User: The target is a MORN repeat variant from Flavobacteriaceae: MSYKKALLLVLILFLIGCKSKPTNQTINKKKEGLWITESTIDRTKYKFVERYKNNIPVKTWKEFINDKLYKRETYKSDVCKVKYLHSNGKRQSKGITRLEVTTKESHWFYTGRWKFYSDEGKLIKTKNYKNGELLSEENIN

The starting nanobody, numbered sequentially along its chain, is: QLQLVESGGGLVQAGGSMRLSCAASRNISFYIMGWHRQAPGKQRELVAKIFRRTVEYADSVKGRFTISRDNTKNTVYLQMNSLKVEDTAVYYCAASLPLSEKEYWGQGTQVTVSS

A model of the two together, with the target as the first chain:
């Protein structure tokens, strides 16, 4: 590797380290970029890792309990794919939330068929939602 | 530890509106917050639940009731519109942390809807 190429690589690595984006930033009163909130409550550590563009949730969000991934959300427009995890890292439940905007509220609502799994990976329950309303629930043996 | 105090209940005529408040003694950002109700002779039932940005409603109140929270005031609200006599109940604020079996409950506030 030539001296000039090695110097450029060192300069790029230095600039990368110096140009890390701020966390918990607002731009024009709107959340932007990486947001991290954490707290210890009753000896349990909770951590939320969120990403925003102009207050709009984007990309993958994660929630941790005692440093173990508990929840993953993937935002695409007005749809969010959600997965909850058991402490052993296997999926605990999955489903969809959807953004609904009315004159009175703007919230993400549970919708569609939600599936629940044992910590051994067996499907054990489904719940059917429509715009946040639980319509039915079925236990599976 | 976490204390919840409901307010805003009372007597209201059918078709009317009422707003309940639940003041929490600590930061509620990480809590699953909810409203439950219990009518005389009936089992306590979920009315509305909010966790982070996601909400759930009982089918009997969807479109009439709205749950909201203000984390800067440690307060959860239940806006109740188009009230019906069957909405008469004691309304309880509830809180829990994810994966915890511990539940925190307020003492309740009476809502009475007269015809």
């Amino acid at each position: 590797m030539s001296y000039k190429k090695a110097l450029l690589l060192v300069l790029i690595l230095f600039l990368i380290g110096c140009k890390s984006k701020p966390t918990n930033q607002t731009i024009n009163k709107k959340k932007e970029g990486l947001w991290i909130t954490e707290s210890t409550i009753d000896r349990t550590k909770y951590k939320f890792v969120e990403r925003y563009k102009n207050n709009i949730p984007v990309k993958t969000w994660k929630e941790f309990i005692n440093d173990k991934l508990y929840k993953r959300e993937t935002y695409k427009s007005d749809v969010c794919k959600v997965k909850y995890l058991h402490s052993n890292g296997k999926r605990q439940s999955k489903g969809i939330t959807r953004l609904e905007v009315t004159t009175k509220e703007s919230h993400w609502f549970y919708t569609g068929r939600w599936k629940f799994y044992s910590d051994e990976g067996k499907l054990i329950k489904t719940k059917n939602y429509k715009n946040g309303e639980l319509l039915s629930e079925e236990n599976i043996n | 530890q976490l204390q919840l105090v409901e307010s805003g209940g009372g007597l209201v005529q059918a078709g009317g509106s009422m707003r309940l408040s639940c003041a929490a003694s600590r930061n509620i950002s990480f809590y699953i917050m909810g409203w439950h109700r219990q009518a005389p002779g009936k089992q306590r039932e979920l009315v509305a639940k909010i966790f982070r940005r996601t909400v759930e409603y009982a089918d009997s109140v969807k479109g009439r009731f709205t749950i909201s929270r203000d984390n800067t005031k440690n307060t959860v609200y239940l806006q109740m519109n188009s009230l019906k006599v069957e909405d008469t109940a004691v309304y309880y604020c509830a809180a829990s942390l994810p994966l915890s079996e511990k539940e925190y409950w307020g003492q309740g506030t009476q809502v009475t809807v007269s015809s």

Reply: All structures and binding effects here are predicted from modelled interfaces, not measured.

User: What does L97F do? In the binder's CDR3, L97 rests against target I41 and Y46.

Reply: Computed binding goes down sharply. The mutant has no reliable pose, so its contacts are unknown, but a rigid ring may not fit where leucine does.

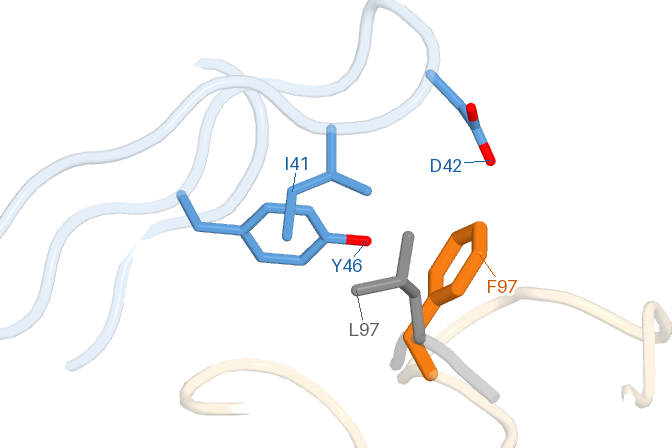
L97F near target I41, D42 and Y46, with the old side chain gray, the new one orange and target residues blue. In every panel, a dashed line is a polar contact in that particular model; the text counts only contacts that most of the models share.

User: And F30K? CDR1's F30 lies across target T37, E38, S39, I41, Y46 and F48.

Reply: This is a far poorer predicted binder, again without a dependable pose. Lysine probably cannot replace a broad ring on this partly hydrophobic patch.

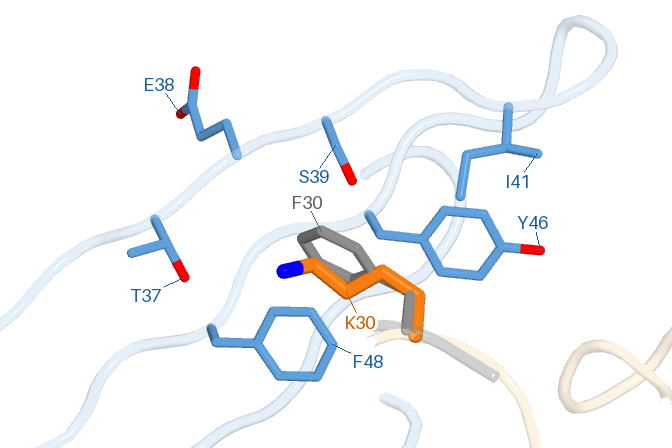
F30K beside target T37, E38, S39, I41, Y46 and F48.

User: CDR3's L99 contacts target I65 and Y70. What happens with L99G?

Reply: The edit is predicted to be neutral and is not kept. Glycine only grazes those residues, suggesting that leucine's packing there adds little overall.

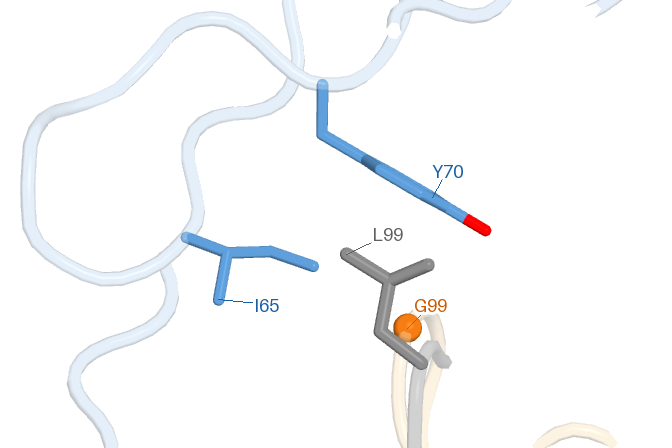
L99G beside target I65 and Y70.

User: What about S29I, where the CDR1 serine just brushes target F48?

Reply: Computed binding goes up, and this mutant becomes the working design. I29 lightly touches target T37 and F48. A nonpolar side chain may suit the edge of this patch, though such faint contacts explain little.

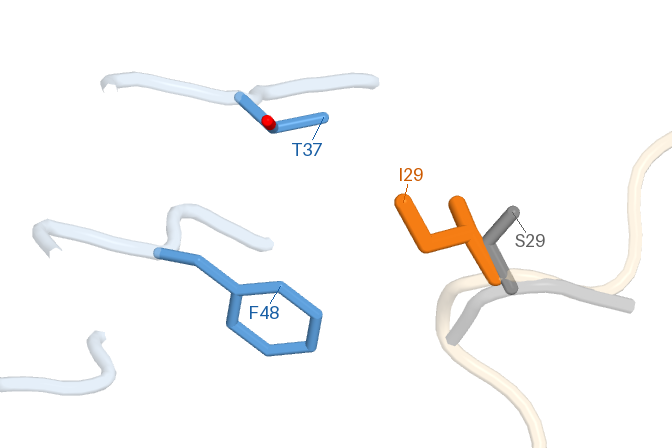
S29I near target T37 and F48.

User: On that background, how does F30V fare, replacing the ring that spans the target patch from T37 to F48?

Reply: It is a poorer predicted binder. Valine keeps target I41, Y46 and F48 but loses T37, E38 and S39, probably for lack of reach. Binder F51 and R52 also lose their contacts with target E63.

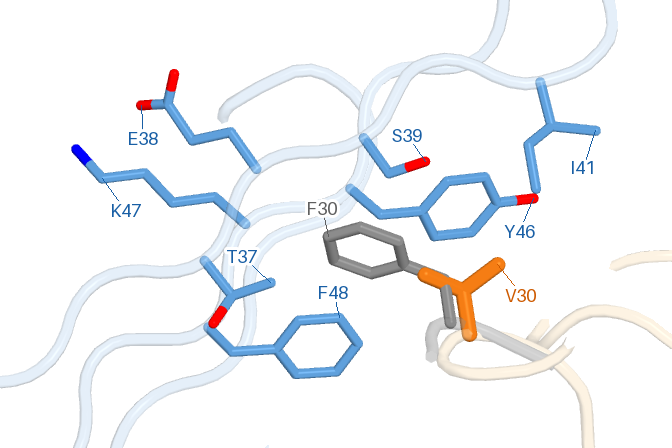
F30V with target T37, E38, S39, I41, Y46 and F48.

User: Binder I29 skims target T37 and F48. What does I29E do?

Reply: Computed binding goes down. Glutamate skims the same residues, where its charge may be unwelcome. New contacts elsewhere, binder E56 against target Y129 and a salt bridge from binder K62 to target E100, evidently do not compensate.

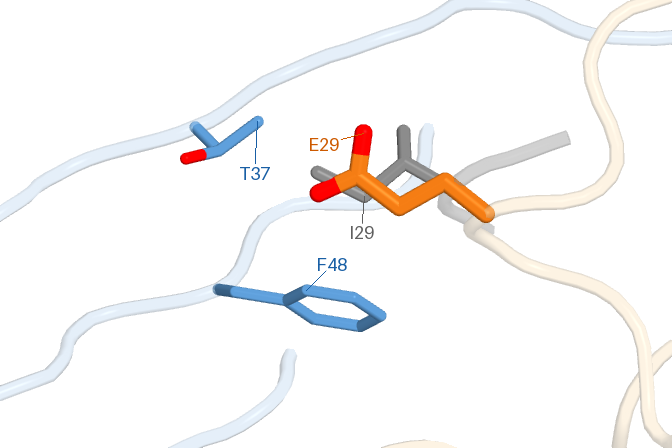
I29E near target T37 and F48.

User: What if F30I puts isoleucine on the target patch that the phenylalanine covers?

Reply: That is predicted to be strongly deleterious. Like valine, isoleucine holds only target I41, Y46 and F48, and binder F51 and R52 lose target E63. A flat ring seems to matter beyond hydrophobicity alone, although the contacts do not explain why isoleucine fares worse than valine.

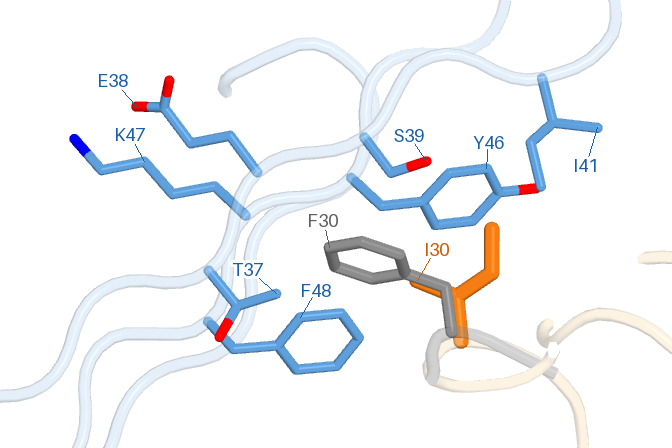
F30I with target T37, E38, S39, I41, Y46 and F48.

User: CDR3's P98 sits against target Y70. How about P98L?

Reply: The mutant is a poorer predicted binder. L98 keeps Y70 and adds target I65 and a backbone hydrogen bond to target Y46, while binder R52 gains packing against target E50 and W61. Proline may hold the loop in a shape worth more than these additions.

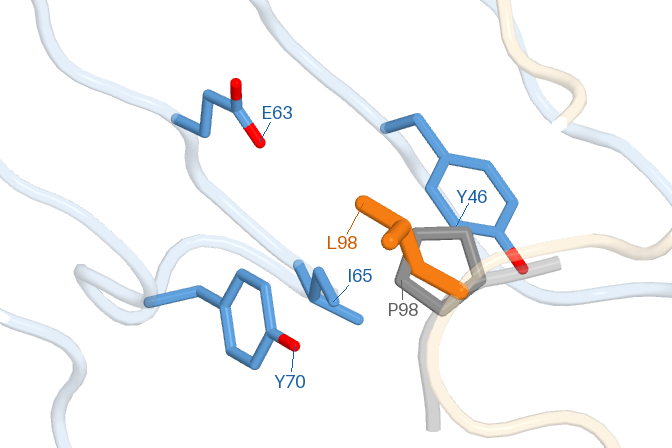
P98L among target Y46, E63, I65 and Y70.

User: And L99F, enlarging the leucine that meets target I65 and Y70?

Reply: Computed binding goes down. Phenylalanine meets the same two residues. Since glycine is tolerated, this position may need little bulk and accommodate a ring poorly.

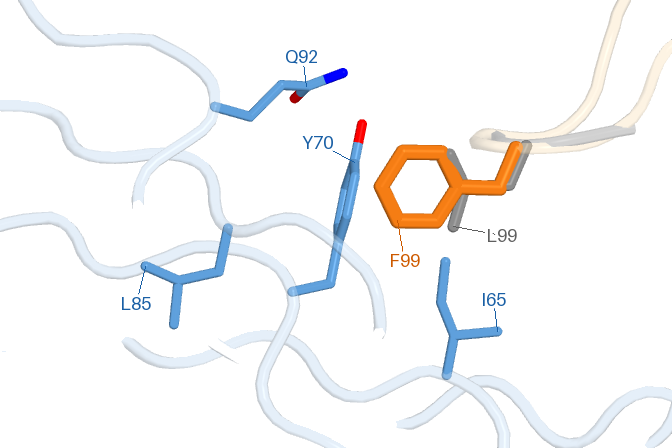
L99F near target I65, Y70, L85 and Q92.

User: In CDR2, R52 leans on target F48 and forms salt bridges with target E50 and E63. What does R52F do?

Reply: Computed binding goes down steeply, and no trustworthy pose emerges. The likely cause is the loss of a positive charge that pairs with both glutamates.

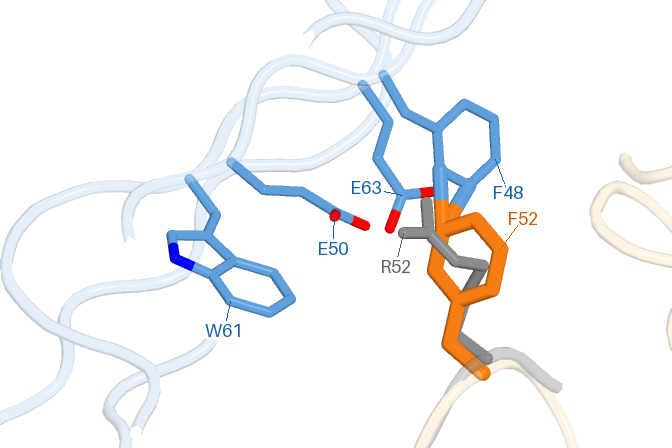
R52F among target F48, E50, W61 and E63.

User: CDR3's E101 has no lasting contact with the target. What about E101D?

Reply: It is predicted to be neutral and is not carried forward. Aspartate keeps the charge and likewise finds no steady partner. Binder R53 loses its contact with target P57, apparently at little cost.

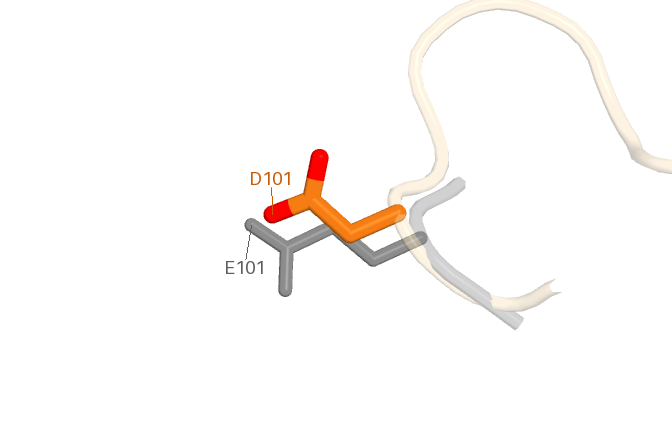
E101D, with no target residue close enough to draw.

User: CDR2's T54 touches target Y110. How does T54M fare?

Reply: It is a poorer predicted binder, even though methionine reaches target T97 as well as Y110. Its long, flexible chain may fit this spot awkwardly.

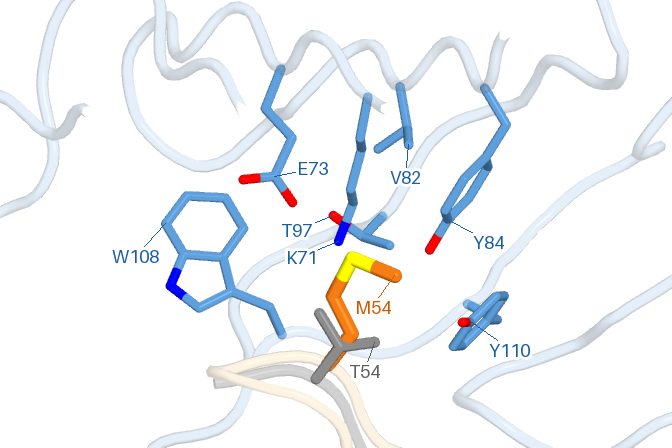
T54M near target Y84, T97, W108 and Y110.

User: What about I29R, at the isoleucine lightly touching target T37 and F48?

Reply: This edit is predicted to be strongly deleterious. Arginine makes the same faint contacts, and binder F51 loses target E63. With both charges faring worse than isoleucine, the position seems to prefer a nonpolar residue.

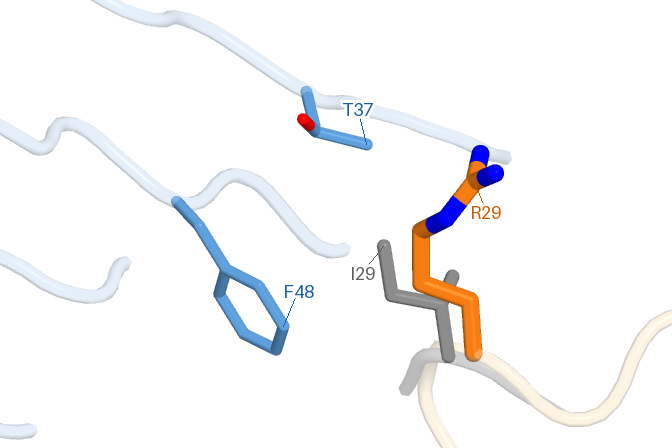
I29R near target T37 and F48.

User: Back at the threonine against target Y110, what does T54I do?

Reply: Computed binding goes up, making S29I+T54I the working design. I54 nestles against target T97, W108 and Y110. Isoleucine is beta-branched like threonine but nonpolar, and it contacts W108 where methionine does not, so shape probably matters alongside hydrophobicity.

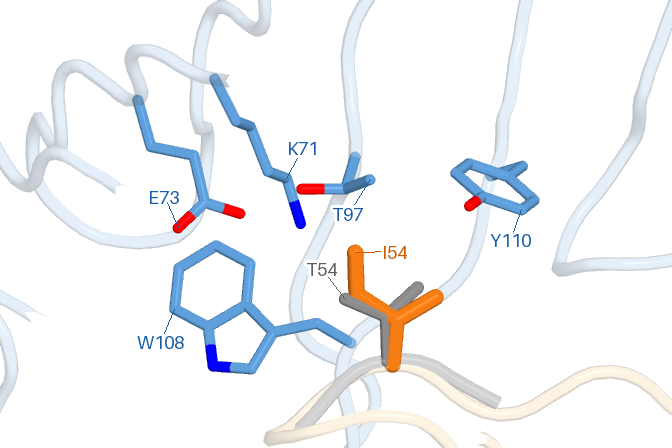
T54I near target T97, W108 and Y110.

User: CDR2's F51 now rests on target F48. What happens with F51E?

Reply: The mutant is a better predicted binder, and the edit joins the working design. E51 forms a salt bridge with target K71 and a hydrogen bond to target Y84, while binder F30 gains target K47. These gains appear to outweigh the lost ring and the nearby negative charge of target E63.

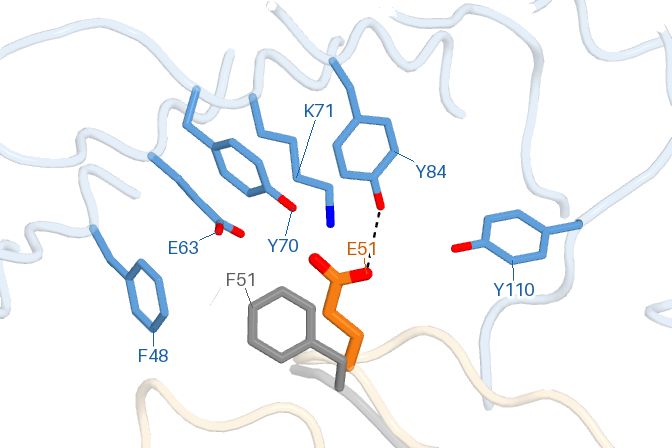
F51E among target F48, E63, K71 and Y84.

User: And R53K? CDR2's R53 lies against target P57, W61 and W108, with a backbone-to-backbone hydrogen bond to W108.

Reply: Computed binding is essentially unchanged, so arginine stays. Lysine preserves all those contacts, suggesting that either long, positive side chain can serve.

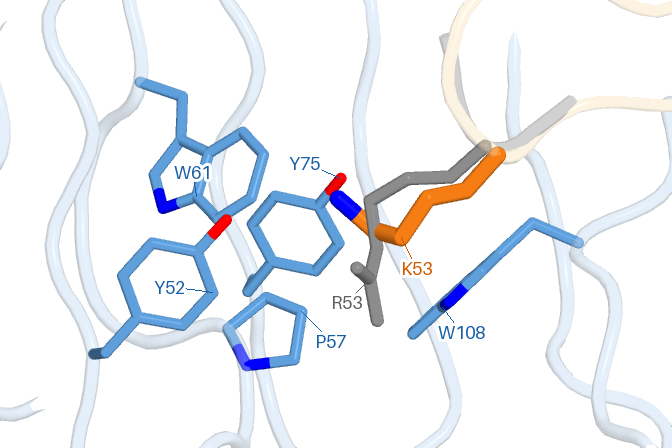
R53K beside target P57, W61 and W108.

User: Which design is best overall?

Reply: S29I+F51E+T54I is a far better predicted binder than the starting nanobody, and its interface is modelled with confidence. Its sequence is: QLQLVESGGGLVQAGGSMRLSCAASRNIIFYIMGWHRQAPGKQRELVAKIERRIVEYADSVKGRFTISRDNTKNTVYLQMNSLKVEDTAVYYCAASLPLSEKEYWGQGTQVTVSS

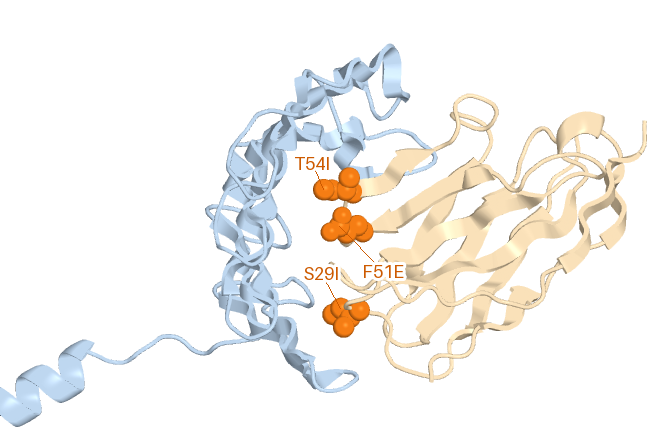
The final complex, with the target pale blue, the binder pale orange and the S29I+F51E+T54I side chains as orange spheres.

User: What does this target want from a binder?

Reply: The predictions favor an interface carried by binder F30 and CDR2. Position 30 wants an aromatic ring across the target patch around I41, Y46 and F48, with a nonpolar neighbor at 29. In CDR2, they favor glutamate at 51 for target K71 and Y84, arginine at 52 for target E50 and E63, arginine or lysine at 53 along target W61 and W108, and a branched hydrophobic residue at 54 against target T97, W108 and Y110. The backbones of binder 53 and 55 also hydrogen-bond to that of target W108.

In CDR3, the predictions favor keeping L97 and P98, while 99 can be small. They argue against charge at binder 29, lysine or smaller branched residues at 30, methionine at 54, and phenylalanine at 52, 97 or 99. Extra contacts alone, as with P98L and T54M, do not ensure better computed binding.